Target, a CHAD domain-containing protein from Xanthomonadaceae: MGARMDRISIGDGLRAYAEHELERAARQLGRPGDERHAGVHQGRKAIRRTRAVLALCAEALASAPAADRLDRELRGLCRGLSALRDADALRDGLLQLARDAVIGPIECERLLASVAARRAERLAVALRRDPDFARRRERLQRGREALDTLPWAAVTDTVVARGHARSLKRVEQARRRAVDSDDPEDWHRLRRRLRRLRQQESALAEVAPGADWETPGLGELAERMGLAQDHALLLARCRRHGLFAARDRATLRRLVEPLYRSAQEHAVDALAALGRLQREAGRST

Starting design, a 65-residue minibinder: MKKRKFTEEDFKDFLEFLKELGNFDFVKKIENGEPLDPEDRQALQDLLEFFALENGVEPDYDYFN

Here is the predicted structure of the unmutated complex.
Amino acid sequence: MGARMDRISIGDGLRAYAEHELERAARQLGRPGDERHAGVHQGRKAIRRTRAVLALCAEALASAPAADRLDRELRGLCRGLSALRDADALRDGLLQLARDAVIGPIECERLLASVAARRAERLAVALRRDPDFARRRERLQRGREALDTLPWAAVTDTVVARGHARSLKRVEQARRRAVDSDDPEDWHRLRRRLRRLRQQESALAEVAPGADWETPGLGELAERMGLAQDHALLLARCRRHGLFAARDRATLRRLVEPLYRSAQEHAVDALAALGRLQREAGRST
Amino acid sequence: MKKRKFTEEDFKDFLEFLKELGNFDFVKKIENGEPLDPEDRQALQDLLEFFALENGVEPDYDYFN
């Protein structure tokens, strides 16, 4: 703890972390051939980690208009790549069903062929519009330059502590809205805020390893929500024509619907458990 | 085959497509008629092109601010 803090400030550490993640994003988007899909997935994750750091430090960085412009640029990059990631998520979901023996190997191969065609078509379109993702990689390079202009010297331990506390509050607010809600947007908002908080905690664990930044209960909630989301993605594709044949849609709905309901129930249980932990913690603080 | 004209039903289907991708905040911005900044417009171009190709329609950007 002390040795790391004595050598570099937390602001310098977080700047270096964010700079590294943007460089990683550009490198991942440049991966060739069959690795391009993994590159999109990893590039999107690196961009989100960068945005998580910007949000963590927002109190100090907001004095610079370039911070908001950078965040908008990174948001747009992630949004524009979401359809490429979606096709990979479907593939991964089907492979998991096969590993769990929910679908047989022949059925899995047929379903994967439909997903593979969609995945390949989307990538071909994206590369035709942006060969080698050169324009996206250039946007990321300009983002690295913009990152260096931000007032990282103003990012103190106190700023970071307040930023972390703000993210905790935003998760709690989203948790309260999601309890007893029928609106899928409330669950999506909770997932998004939880992901960001966990990314902030992960960045802090790397930059300031002597402090325990991890919030109890968040990991289990995130895991349960992720499993439910994986099933929801497959079910959404069973409600729309165009990817899977009608027979396959009916089969997947029948097999996946109970898995979704079970995962959702476990996520609700984890959500209630987190609420109890937060109330117990609140008595002390 | 010739692409057909983009309709209000296609617009509603596109918003569902965005929700399936997890882009709920983007859908909310579009539904509320909020002006799209240049970064949002770039993302819109990327996503609408996939949707239009997969559904055999001509994209129509007049549905968006």

The site was largely helical and rich in arginine. Binder helix 3 ran from target R72, R75 and R79, across the small residues G76, G80 and A83, to R118, R122 and V125. Helix 2 faced target E185, H188 and R192, while helix 1 reached D86, R237 and R240. All structures and binding effects described here came from computation, not from measurement. In each round a script made replacements in the parent, the best design up to that point.

Introducing F24M+F26H+F50Y in round 1 brought a large decline in predicted binding. In the parent, F24 had rested on target E185 and H188, F26 on R79, and F50 on A83, L84, R122 and V125. The variant had no reliable pose, so the loss could not be traced to any one ring.

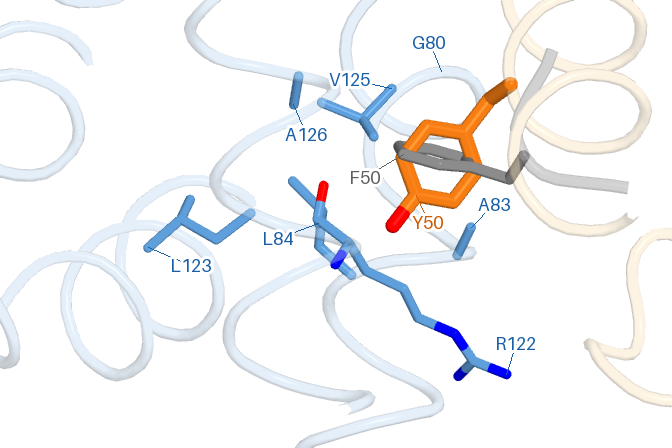
F50Y near target A83, L84, R122 and V125, with the old side chain gray, the new one orange and target residues blue. In every panel, a dashed line is a polar contact in that particular model; the text follows the consensus of the predictions, so the two can differ.

Tested in round 2, F50I came out ahead of the parent in predicted binding. Isoleucine gave up target L84 but kept A83, R122 and V125, while binder L47 gained contact with G80 and E54 with R122. The smaller hydrophobic side chain may have let helix 3 settle more snugly. This variant became the parent.

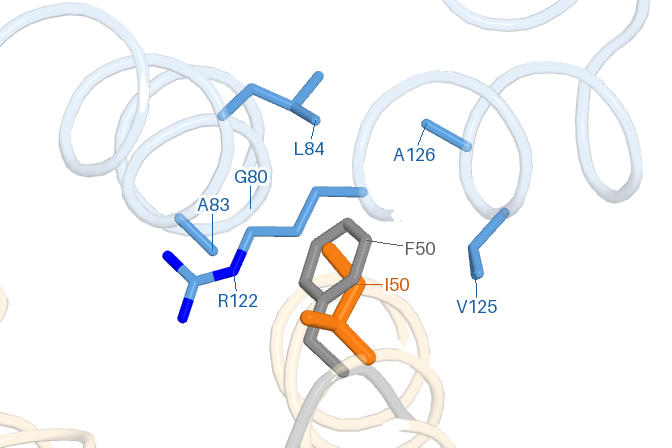
F50I near target A83, L84, R122 and V125.

With E20D+F24Y+E39P in place for round 3, the binder was predicted to hold the target more tightly. D20 kept the salt bridge to target R237 and also packed against it, and Y24 touched E185 as well as H188. P39, at the start of helix 3 where proline is easily accommodated, gave up a salt bridge to target R72 but removed a negative charge beside E73. Their separate contributions were unresolved, and all three passed into the new parent.

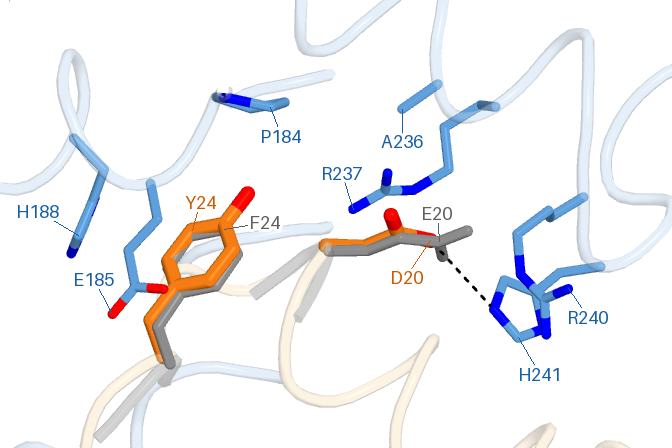
E20D and F24Y near target E185, H188 and R237.

Modelling D37W+A43S+D46Y in round 4 suggested far poorer binding, with no dependable pose. Binder D37 had paired with target R72 and D46 with R136, while A43 had lain against G76 and R79. Exchanging acids for bulky rings plausibly cost both attraction and fit.

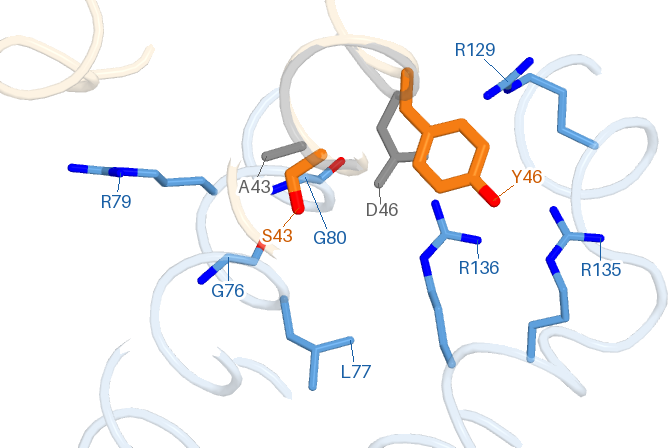
D46Y and A43S, laid onto the parent's pose, near target G76, R79 and R136.

The D40P+D46S+L47P variant of round 5 was predicted to bind far worse and could not be placed with confidence. It removed the acids that had paired with target R75, R79 and R136, and the leucine covering G80 and A83. Proline, which lacks a backbone NH, may also have broken helix 3 at position 47.

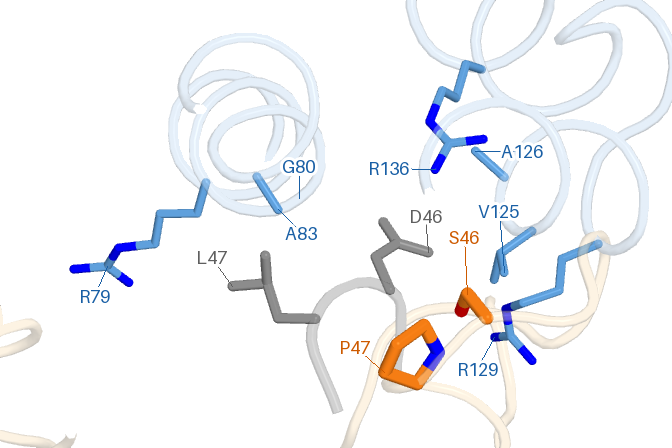
L47P and D46S, laid onto the parent's pose, near target G80, A83 and R136.

Introducing D20E in round 6 produced no real shift in predicted binding, and the parent stayed. The longer acid kept the salt bridge to target R237 and added one to R240, to no evident benefit. This reversal suggested that the gain in round 3 owed more to Y24, P39 or both.

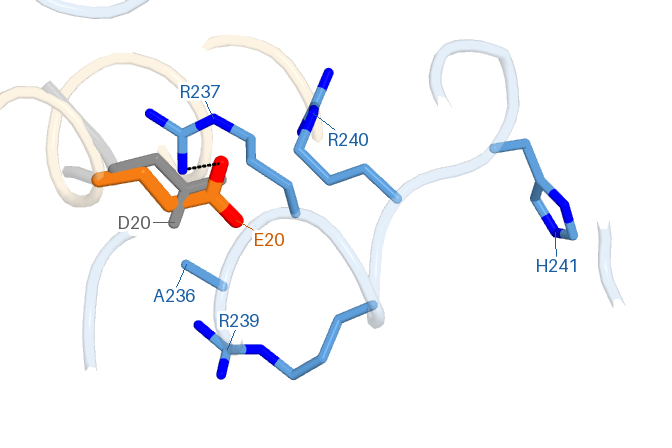
D20E near target R237 and R240.

When D40K was tested in round 7, it fell far behind the parent in predicted binding and yielded no credible pose. Binder D40 had bridged target R75 and R79. Lysine presumably turned that attraction into repulsion, and this charge reversal alone was enough to unsettle the modelled complex.

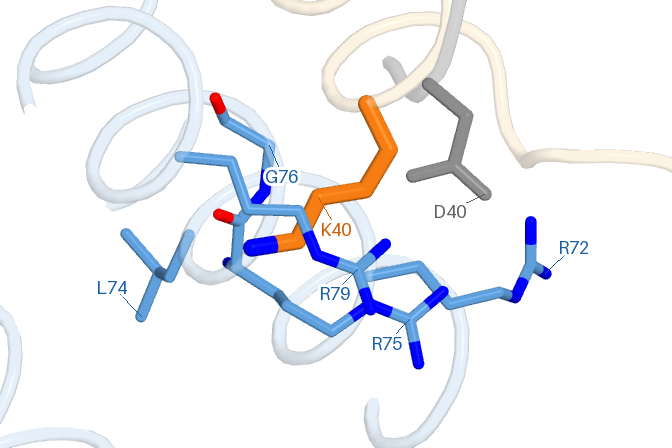
D40K, laid onto the parent's pose, near target R75 and R79.

Carrying D13Q+L21P+K28R in round 8, the binder was expected to hold the target more loosely. L21 had covered target S82, A83 and D86, whereas P21 lay at H188 and R192. R28 lost the lysine's salt bridge to target E185, and Q13 lost a marginal contact with R240. Binder D20 and D25 also lost their salt bridges, perhaps because proline disturbed the end of helix 1.

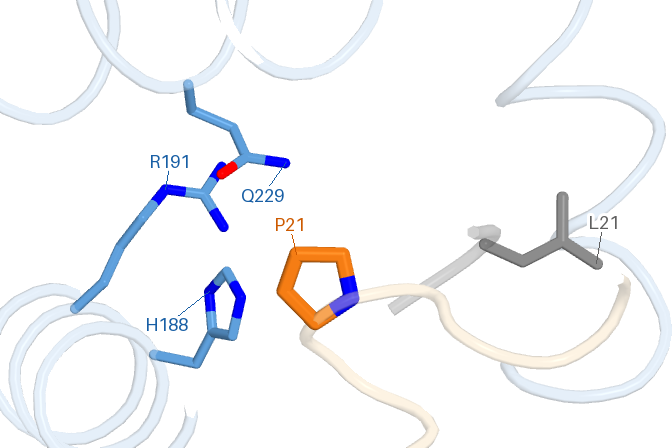
L21P, with the old binder laid onto the new pose, near target H188, R191 and Q229.

Evaluating A43S in round 9 suggested unchanged binding. Serine kept alanine's contacts with target G76 and R79 and added a hydrogen bond to R79. Either small side chain apparently fitted, and the new bond may only have repaid the cost of taking the hydroxyl out of water. Alanine was retained.

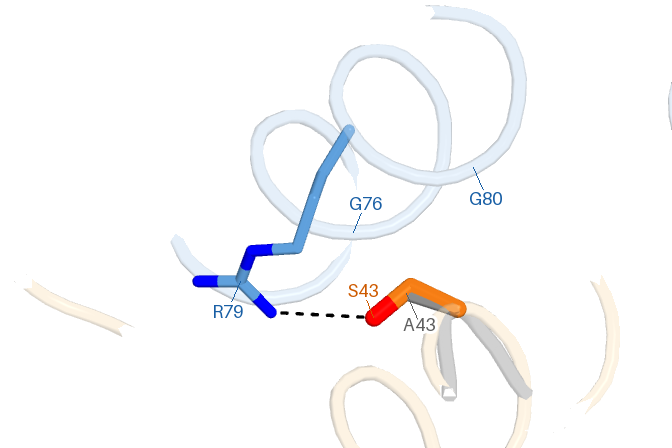
A43S near target G76, R79 and G80.

The E16R+L21R+E49Q variant of round 10 bound worse in the prediction. R16 lost contact with target R240, while Q49 stayed on R129. R21 formed a salt bridge with target D86 but also came close to R122 and R237, and binder L47 left G80 and A83. Added positive charge among so many arginines probably outweighed the new pairing.

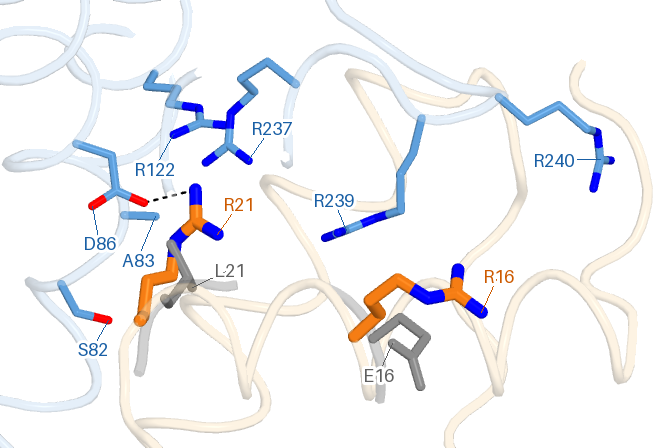
L21R and E16R near target D86, R122, R237 and R240.

Introducing F26E+Q45E+D46S in round 11 led to a decline in predicted binding. E26 formed a salt bridge with target R79 and E45 with R129, while S46 traded the aspartate's contacts with G80 and R136 for a hydrogen bond to R129. Binder N23 lost its hydrogen bond to target S82. Well-matched charges did not compensate, possibly because the ring of F26 had supplied packing that glutamate could not.

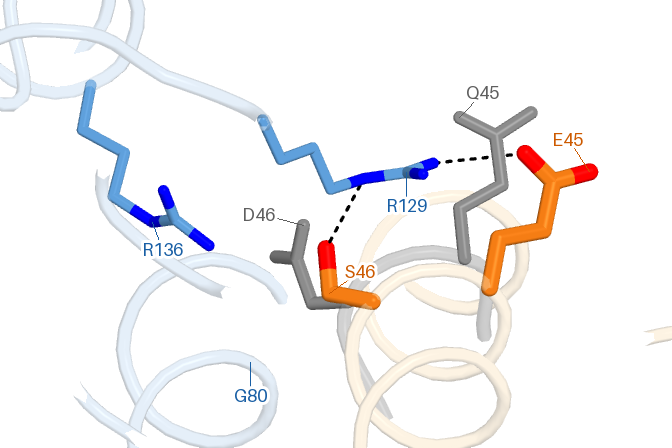
D46S and Q45E near target G80, R129 and R136.

Tested in round 12, D13E+F17M+L53A came out level with the parent in predicted binding and was not kept. Positions 13 and 17 only grazed the target before and after, and A53 reduced the leucine's packing on target V125 to a light touch. These positions appeared peripheral.

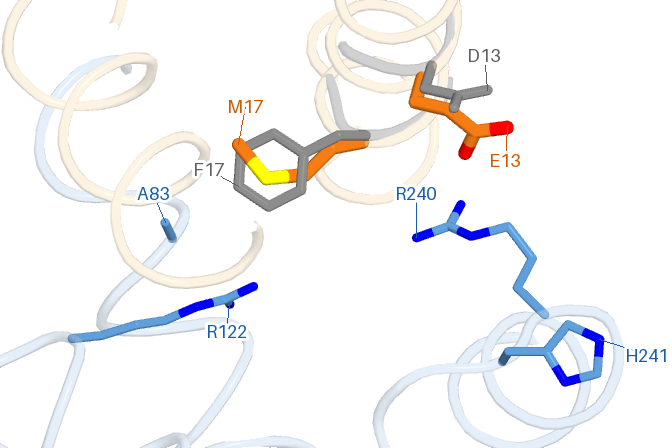
F17M and D13E near target A83, R122 and R240.

With D20A+L47I+E49V in round 13, the binder was predicted to hold the target much as before, and the parent stood. A20 gave up the salt bridge to target R237, and I47 only brushed G80. V49 packed on target V125 as well as R129, and binder D46 gained a salt bridge to R129. Gains and losses may have cancelled.

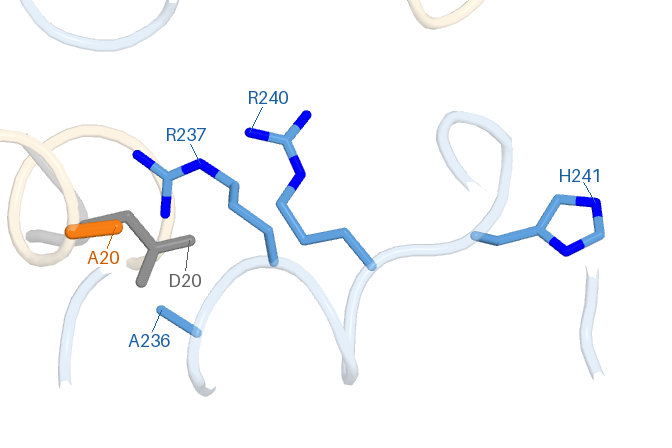
D20A near target A236, R237 and R240.

Modelling D46Y in round 14 suggested unchanged binding, so aspartate remained. Tyrosine left target G80 and R136 to lie on L84, V125, A126 and R129, and hydrogen-bonded to the backbone of R122. Packing apparently stood in for the salt bridge. Since A43S and D46Y were each tolerated alone, the loss in round 4 pointed to D37W or to the combination.

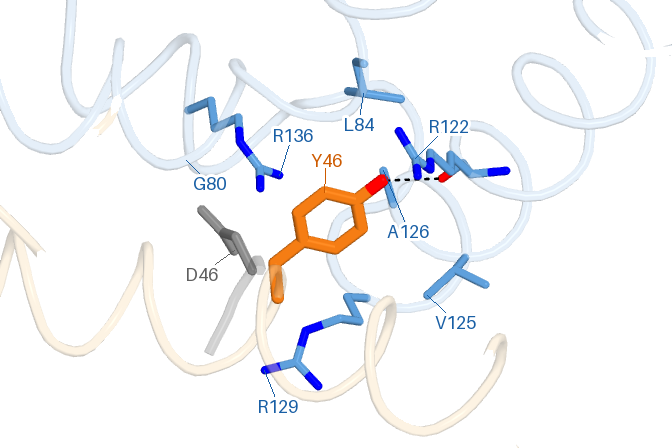
D46Y near target L84, R122, V125, R129 and R136.

The F17P+D20E+F51V variant of round 15 was predicted to bind worse, and its pose shifted. P17 now lay on target A236 and R237, E20 moved to Q229, A232 and L233, and binder L21 left S82 and A83. Position 51 made no lasting target contact in either form. As D20E alone had been neutral, proline within helix 1 or altered internal packing at position 51 was the likelier cause.

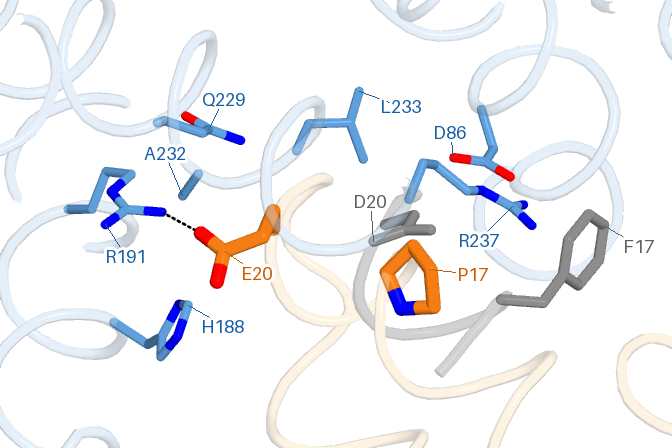
D20E and F17P, with the old binder laid onto the new pose, near target Q229, A232, L233 and R237.

Introducing D20N+F26L+E49R in round 16 caused a large decline in predicted binding and left no trustworthy pose. It neutralized the partner of target R237, removed the ring on R79 and put a positive charge where E49 had met R129. Repulsion and lost aromatic packing were both plausible causes, though neither was isolated.

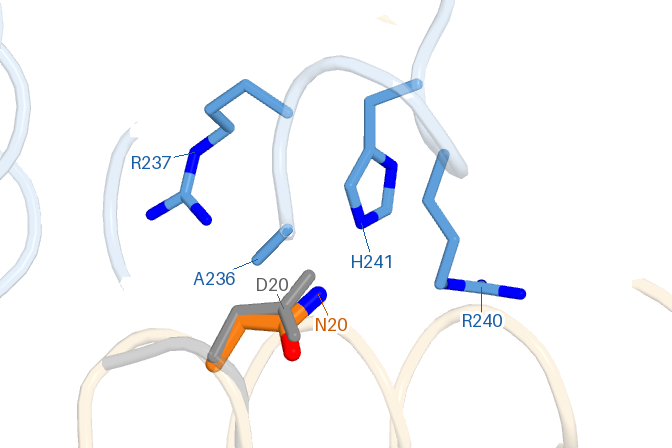
D20N, laid onto the parent's pose, near target R237 and R240.

The best design overall was the parent from round 3, carrying E20D+F24Y+E39P+F50I. It had a confidently modelled interface and was predicted to bind far better than the starting design.

Final design: MKKRKFTEEDFKDFLEFLKDLGNYDFVKKIENGEPLDPPDRQALQDLLEIFALENGVEPDYDYFN

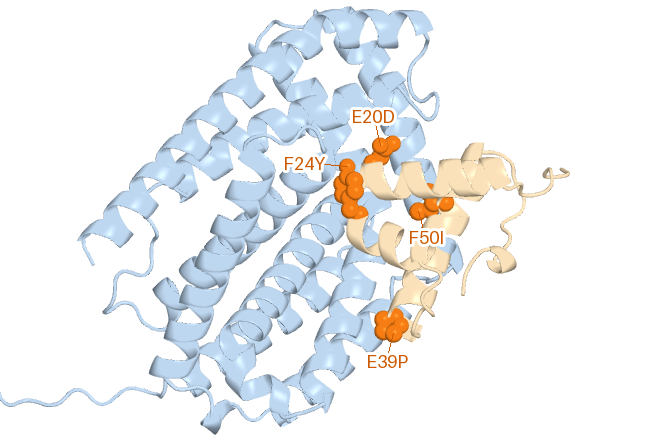
The final complex, with the target pale blue, the binder pale orange and the side chains that differ from the start as orange spheres.

The predictions favored an acidic binder face with compact hydrophobic packing. The clearest single-position results supported aspartate over lysine at binder position 40, facing target R75 and R79, and isoleucine over phenylalanine at 50, against A83, R122 and V125. Combined replacements gave weaker support for D37 at target R72, L21 over S82 and A83, F26 on R79, and Y24 and P39 beside H188 and E73, respectively. Binder D25 and E54 also paired with target arginines, but were never varied.

Position 43 accepted alanine or serine, 20 either acid, and 46 aspartate or tyrosine. The predictions argued against positive charge near the target's arginines and, less directly, against proline at 17, 21 or 47. An extra salt bridge or hydrogen bond was not in itself enough to improve predicted binding.